User: The target is Baculoviral IAP repeat containing 5a, from Euteleosteomorpha: MEPFNEEYIKMYFYENRLKTFEGWPFDEDCTCTPENMAKAGFIHTPSENSPDIAMCFFCLKELEGWEPEDDPEKEHKSHSSSCHFISLKKKVEELTVEEFFKLQKERHKFIINKSCNEAITKFEDAAKLRRAEIIKTAMGEE
The starting design is a 65-residue minibinder: GLTVRQIIIFLSSVEKDIIKLAKEQGKSEDEILEILAKEFKELHPDAGDETMKEFKKFMKKFLEN

Predicted structure:
């Protein structure tokens, strides 16, 4: 496990997550403020068509379609109940070194599993498309 | 002693492939630990002997996993 100079590592710090929310569409008079989003582990990951996409830096769960009344912590726990970051009972900086090492191991395991599942899904989708193309070609030749 | 803040700063600052390159140069585990300790001390010059001892113990676990 070699996490050196990985972009996500600096996102353990709240201030670095908060900086990502320039251009976030919700400000004063909302519950889903940049501050509350950052406290819940989110970073802002907007796309051309969706300015309100946010992703947990730790578990990589992406959420969009935010409403002003949404509570980021509740939404995170609801949609990613197994996230070891949102489950922490204290700030990351207050962990013992051993607790932090364990947290890093759990993240690494989670990221590997996520990458494997995505590869399996891509393979299955390609197989479905190839099967449909074979059937279409066979019927079109008649 | 060694804090999680010091570890996060170190991990985010050190060369991405530092361990891989050292292994390609034939460095032993102990030599790699000294390279990492030197980098850590440069980032945290106030780290005392106990903190450096804890850092090496922590990084040894990283290298083993």
């Amino acid at each position: 496990m070699e996490p050196f100079n990985e972009e996500y590592i600096k996102m353990y710090f709240y201030e670095n997550r908060l900086k990502t929310f320039e251009g976030w569409p919700f400000d004063e008079d909302c519950t889903c403020t940049p501050e509350n989003m950052a406290k819940a582990g989110f970073i802002h990951t907007p796309s051309e068509n969706s300015p309100d996409i946010a992703m947990c830096f730790f578990c990589l769960k992406e959420l969009e379609g935010w409403e002003p009344e949404d509570d980021p912590e509740k939404e995170h726990k609801s949609h990613s109940s197994s996230c070891h970051f949102i489950s922490l009972k204290k700030k990351v900086e207050e962990l013992t070194v051993e607790e932090f090492f364990k947290l890093q191991k759990e993240r690494h395991k989670f990221i590997i599993n996520k990458s494997c599942n995505e590869a399996i899904t891509k393979f299955e989708d390609a197989a479905k498309l190839r099967r449909a193309e074979i059937i279409k070609t066979a019927m079109g030749e008649e | 002693g060694l804090t999680v803040r010091q570890i996060i700063i170190f991990l985010s600052s050190v060369e991405k492939d530092i361990i891989k390159l050292a292994k390609e140069q034939g460095k032993s585990e102990d030599e790699i630990l000294e390279i990492l300790a030197k980098e850590f001390k440069e980032l945290h010059p106030d780290a005392g002997d106990e903190t450096m001892k804890e850092f090496k113990k922590f990084m040894k676990k990283f290298l083993e996993n």
Where do they meet?

Reply: Binder helix 1 lies across a hydrophobic patch that includes target I9, Y12, F13, V97 and F100. Helix 4 covers target V97 and F101, and helices 1, 2 and 4 gather around target F4. All structures and binding effects here are computed, not measured.

User: Binder I19, in helix 2, rests against target F4. If we make I19P, do we lose affinity?

Reply: Yes, predicted affinity falls sharply, and no reliable pose emerges. Proline lacks a backbone amide hydrogen, so it probably disrupts the helix.

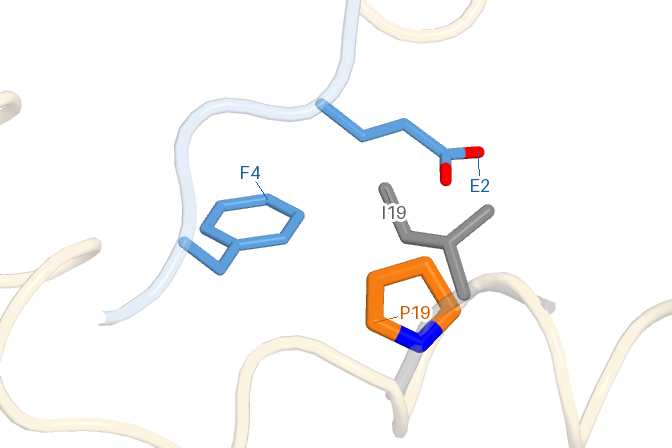
I19P is overlaid on the earlier pose, with the old side chain gray, the new one orange, and target E2 and F4 blue. The close-ups each come from a single predicted structure, whose polar contacts are dashed; some don't hold up in repeat predictions, and the text doesn't count them.

User: Binder F10 grazes target F4, S12 meets target I9, F58 covers target V97 and F101, and N65 contacts target M1 and F101. Do F10W, S12G, F58H and N65H improve complementarity?

Reply: No, modelled binding worsens greatly, and the pose is uncertain. Glycine may loosen helix 1, and histidine may be too polar at 58, but their effects cannot be separated.

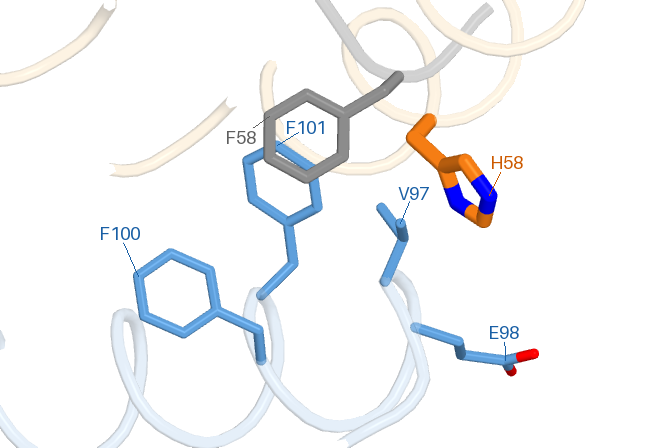
F58H is shown with target V97, E98, F100 and F101.

User: Binder R5, in helix 1, lies against target F13 and forms a salt bridge with target E93. Is R5Y predicted to be the better binder?

Reply: No, it is predicted far worse, with no dependable placement. A rigid, neutral ring may suit this spot less than a flexible, positive chain.

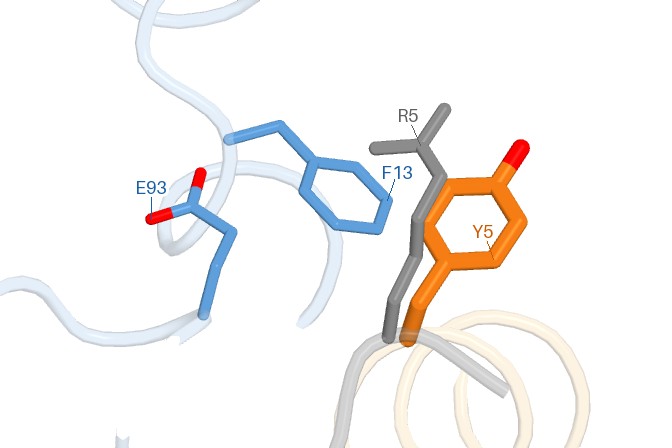
R5Y is shown with target F13 and E93.

User: Binder L2 touches target V97, and I8 sits among target Y12, F13 and F100. Binder F58 and K61 share target F101, with K61 also pairing with target E98. Do L2F, I8W, F58V and K61M cost affinity?

Reply: Yes, predicted affinity drops steeply, without a trustworthy pose. Tryptophan could crowd the patch, valine could leave a gap, and methionine cannot form the salt bridge.

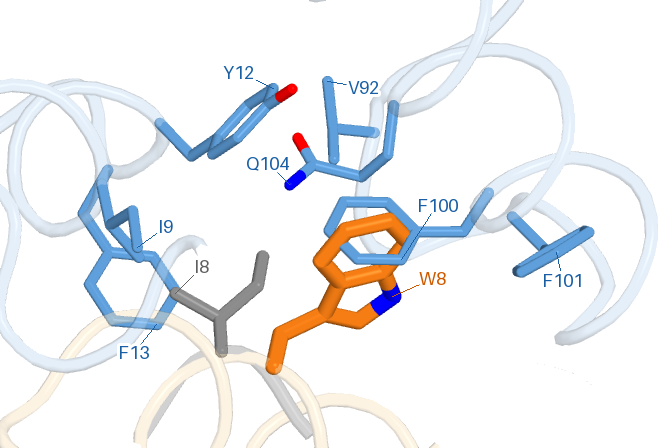
I8W is overlaid on the earlier pose near target Y12, F13 and F100.

User: Binder F58, in helix 4, covers target V97 and F101. Does F58Y alone improve the fit?

Reply: Yes, predicted binding improves, making this the template, the design that further replacements build on. Y58 keeps both contacts and reaches target E98, perhaps because its hydroxyl suits that polar edge. Nearby packing also changes: target F101 gains binder I7 and M59 but loses binder K61.

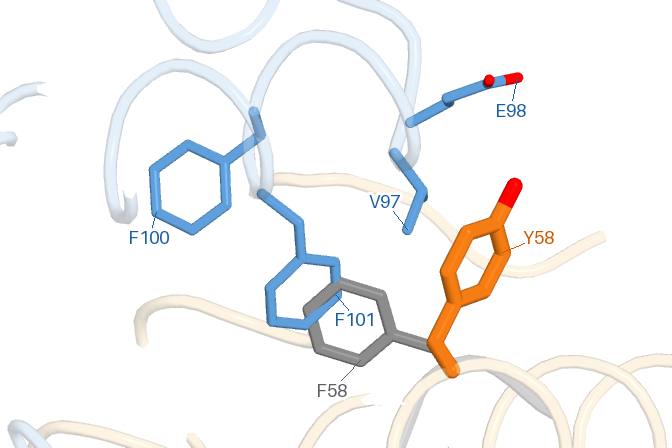
F58Y is shown with target V97, E98, F100 and F101.

User: The binder's terminal N65 now just brushes target K105. Is N65Q expected to bind better?

Reply: No, it is predicted comparable, so the template stays. Glutamine also only skims target K105, which probably explains the similar result.

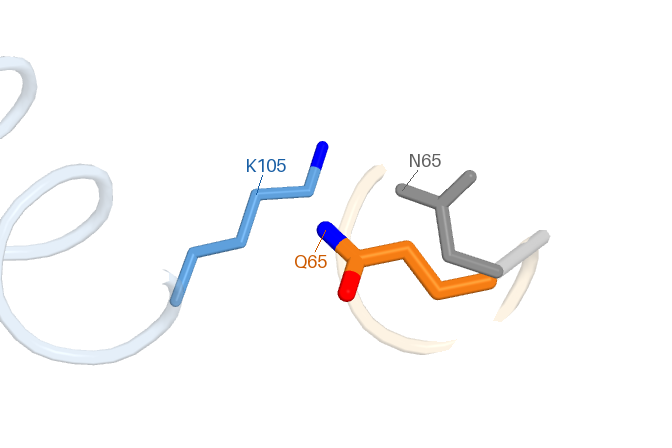
N65Q is shown with target K105.

User: In a binder loop, V14 touches target F4 and K16 pairs with target E6. Binder K23 has no steady partner, while Y58 meets target V97, E98 and F101. If we make V14S, K16G, K23R and Y58F, do we lose affinity?

Reply: Yes, computed affinity falls a long way. The pose shifts, the loop loses its packing and salt bridge, and the backbone hydrogen bond from binder L11 to target N5 disappears. The loop replacements are plausible causes, though this round isolates none.

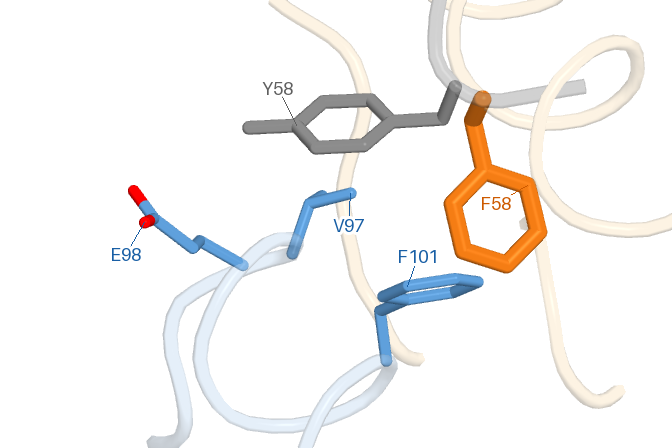
Y58F is shown with target V97, E98 and F101.

User: Binder S12, in helix 1, leans on target I9. Does S12A improve complementarity?

Reply: No, modelled binding is about unchanged, and S12 stays. Alanine keeps the contact, suggesting the hydroxyl adds little.

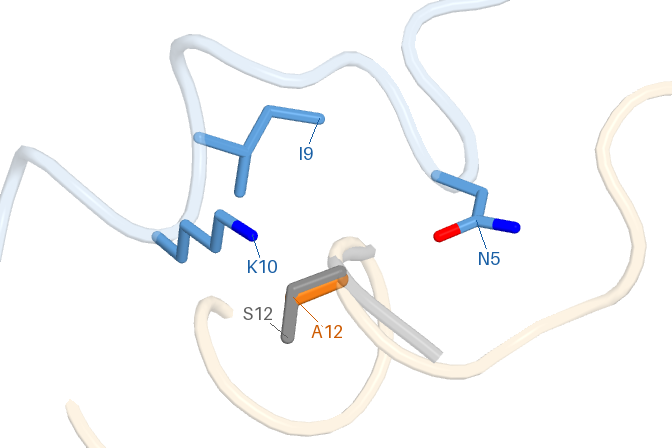
S12A is shown with target N5, I9 and K10.

User: Binder K16 forms that salt bridge with target E6. Is K16E predicted to be the better binder?

Reply: No, it is predicted much worse. Glutamate loses the bridge and sits against target E2, and binder L11 again loses its backbone hydrogen bond. Repulsion from this acidic stretch is the likely reason.

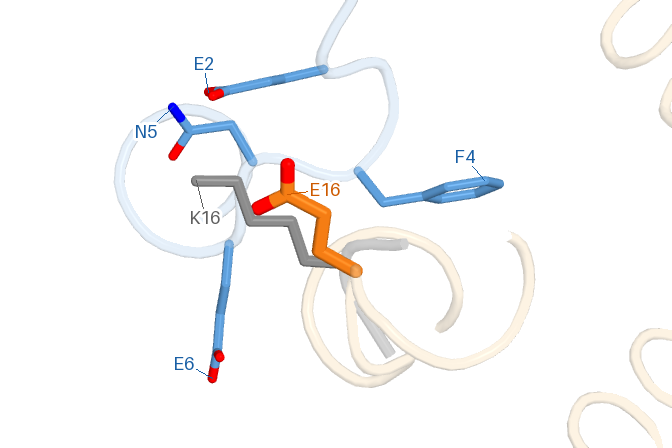
K16E is shown with target E2, F4, N5 and E6.

User: Binder L2 touches target V97, R5 and I8 share target F13, and F62 contacts target E2, P3, F4 and F101. Do we lose affinity with L2Q, R5F, I8L and F62R?

Reply: Yes, predicted affinity falls heavily, and no convincing pose remains. Polar groups at 2 and 62 may spoil hydrophobic packing, although the other replacements could also contribute.

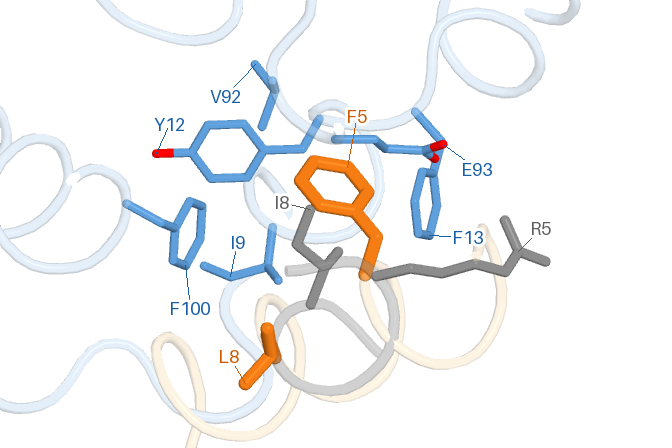
I8L and R5F are overlaid on the earlier pose near target Y12, F13, E93 and F100.

User: Binder L2 sits just before helix 1, against target V97. Does L2D improve the fit?

Reply: No, predicted binding worsens greatly, and the binder cannot be placed reliably. A short, charged side chain is probably a poor partner for valine, especially with target glutamates nearby.

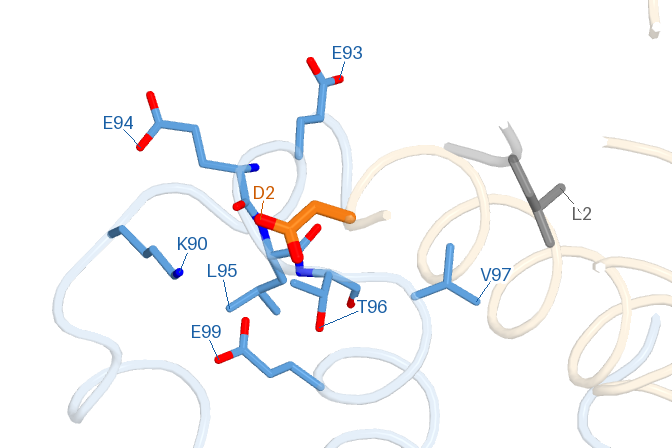
L2D is overlaid on the earlier pose near target E93, E94, V97 and E99.

User: Binder I19 touches target E2 and F4, and M52 in helix 4 has no steady target contact. Binder F62 meets target E2, P3, F4 and F101, while N65 grazes target K105. Is a variant with I19V, M52L, F62M and N65Q predicted to bind better?

Reply: Yes, it is predicted better and becomes the template. V19 keeps target F4, M62 lies against target P3 and F4, and Q65 settles against target F101 and K105. L52 still has no steady target partner. Smaller side chains at 19 and 62 may let the surfaces fit more closely, but no single replacement earns the credit, and N65Q alone makes little difference.

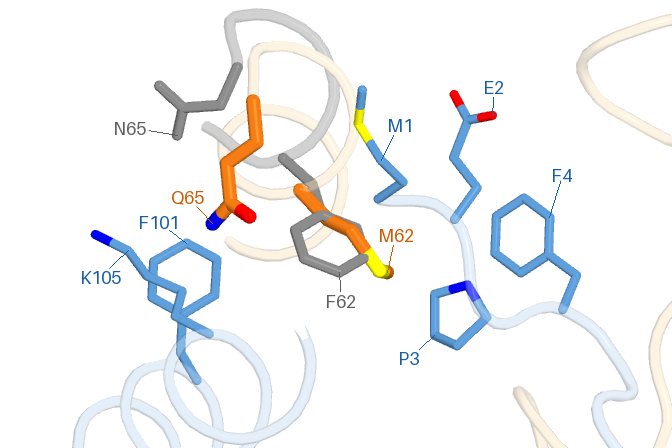
F62M and N65Q are shown with target P3, F4, F101 and K105.

User: In this template, binder Y58 touches target V97 and F101. Does Y58F improve complementarity?

Reply: Yes, modelled binding improves, and F58 is carried forward. The ring now also reaches target F100. Binder K23 gains a salt bridge with target E2, and M62 a backbone hydrogen bond with target M1, although binder K16 loses its bridge. The preference at 58 has reversed, so it seems to depend on the surroundings: with tyrosine no longer reaching target E98, its hydroxyl may have lost its use.

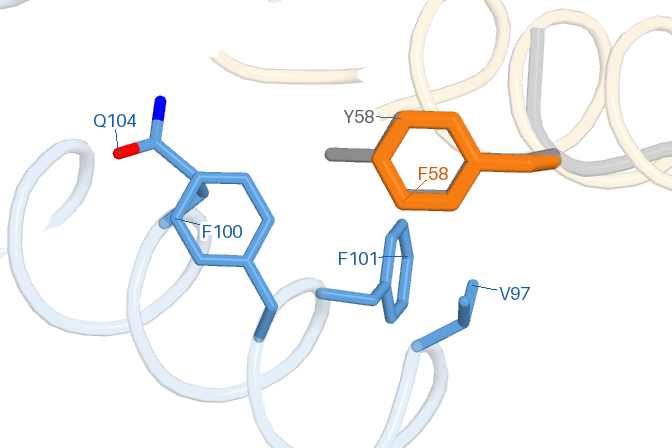
Y58F is shown with target V97, F100, F101 and Q104.

User: Binder K23, in helix 2, now pairs with target E2. If we make K23R, do we lose affinity?

Reply: No, predicted affinity is kept. Arginine makes the same salt bridge, so either positive residue appears to serve. The template retains K23.

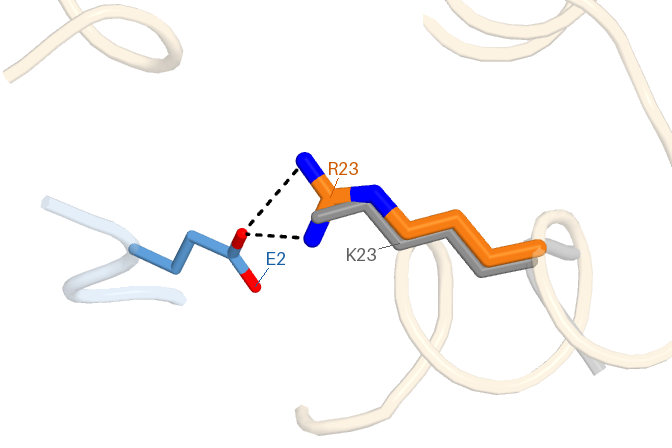
K23R is shown with target E2.

User: Binder L11, in helix 1, nestles against target P3, F4 and I9, and its backbone bonds to target N5. Does L11I improve the fit?

Reply: No, computed binding is far worse. Isoleucine keeps target F4 and I9 but loses P3 and the hydrogen bond, and binder K23 loses its bridge. Branching next to the backbone probably displaces the target's N-terminal segment.

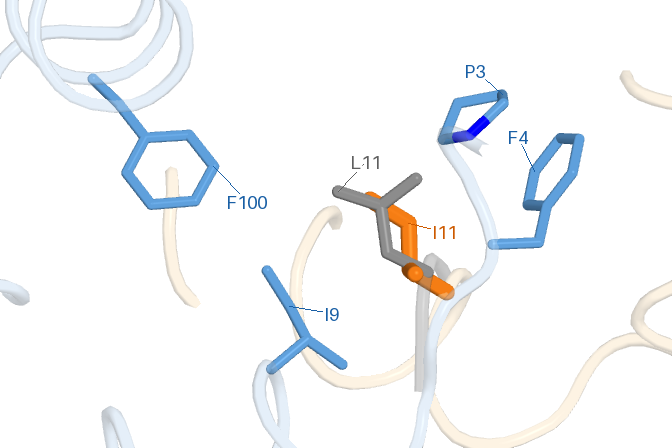
L11I is shown with target P3, F4, I9 and F100.

User: Binder R5 still rests on target F13, now without its salt bridge. Is R5K predicted to be the better binder?

Reply: No, it is predicted comparable, and R5 stays. Lysine keeps the contact with target F13, consistent with a long, flexible, positive side chain suiting this position.

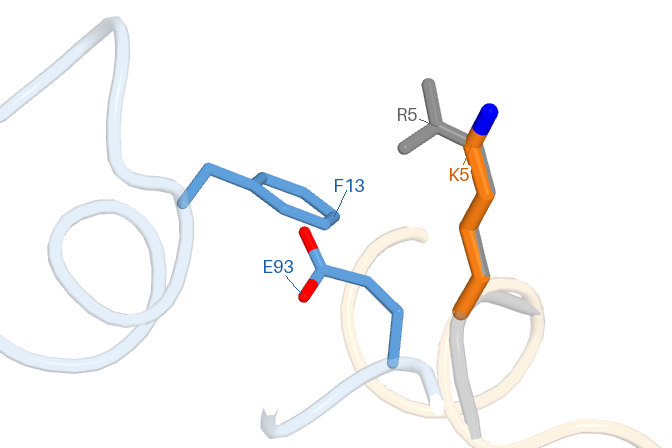
R5K is shown with target F13 and E93.

User: Binder R5, I8 and I9 surround target F13, with I8 also meeting target Y12 and F100. Binder K61 contacts target E98 and F101. Do R5L, I8V, I9T and K61R cost affinity?

Reply: Yes, predicted affinity falls sharply. V8 loses target Y12 and T9 has no steady target contact, whereas L5 and R61 preserve their predecessors' contacts. Thinner packing along helix 1 is the likely cause, though no replacement is tested alone.

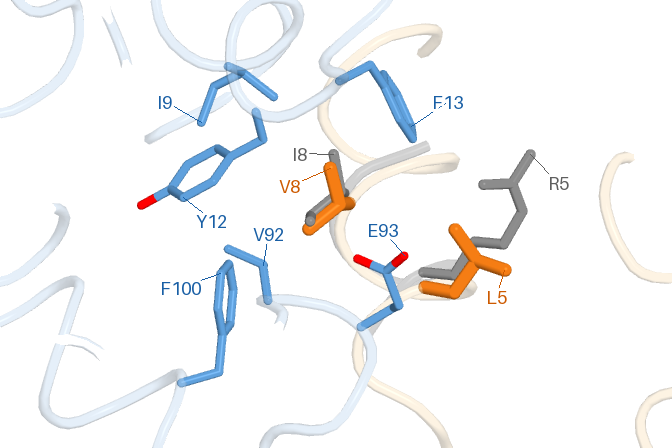
I8V and R5L are shown with target Y12, F13, E93 and F100.

User: Which design comes out best overall?

Reply: The template from round 13, which is predicted to bind far better than the start and has a confidently modelled interface. It carries I19V, M52L, F62M and N65Q, with position 58 back at phenylalanine.
Its sequence is: GLTVRQIIIFLSSVEKDIVKLAKEQGKSEDEILEILAKEFKELHPDAGDETLKEFKKFMKKMLEQ

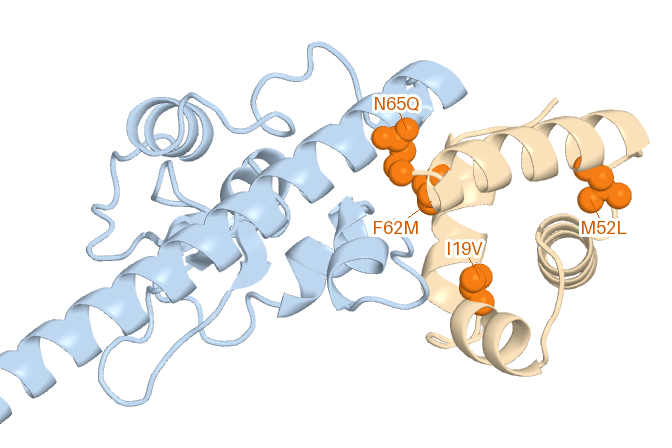
The final complex shows the target in pale blue, the binder in pale orange, and side chains that differ from the start as orange spheres.

User: What does this target want from a binder?

Reply: The predictions favor closely fitted hydrophobic side chains: binder L2, V4 and I7 around target V97 and F100, isoleucines at binder 8 and 9 against target F13, and leucine at binder 11 beside target F4, with its backbone bond to target N5. Binder 58 does best with an aromatic ring over target V97 and F101, either phenylalanine or tyrosine depending on its neighbours. Binder V19, L52, M62 and Q65 are favored as a set.

At the edges, the predictions accept lysine or arginine at binder 5 and 23, and serine or alanine at 12. They disfavor acidic residues at binder 2 and 16, proline at 19, tyrosine at 5, and even the seemingly mild change to isoleucine at 11.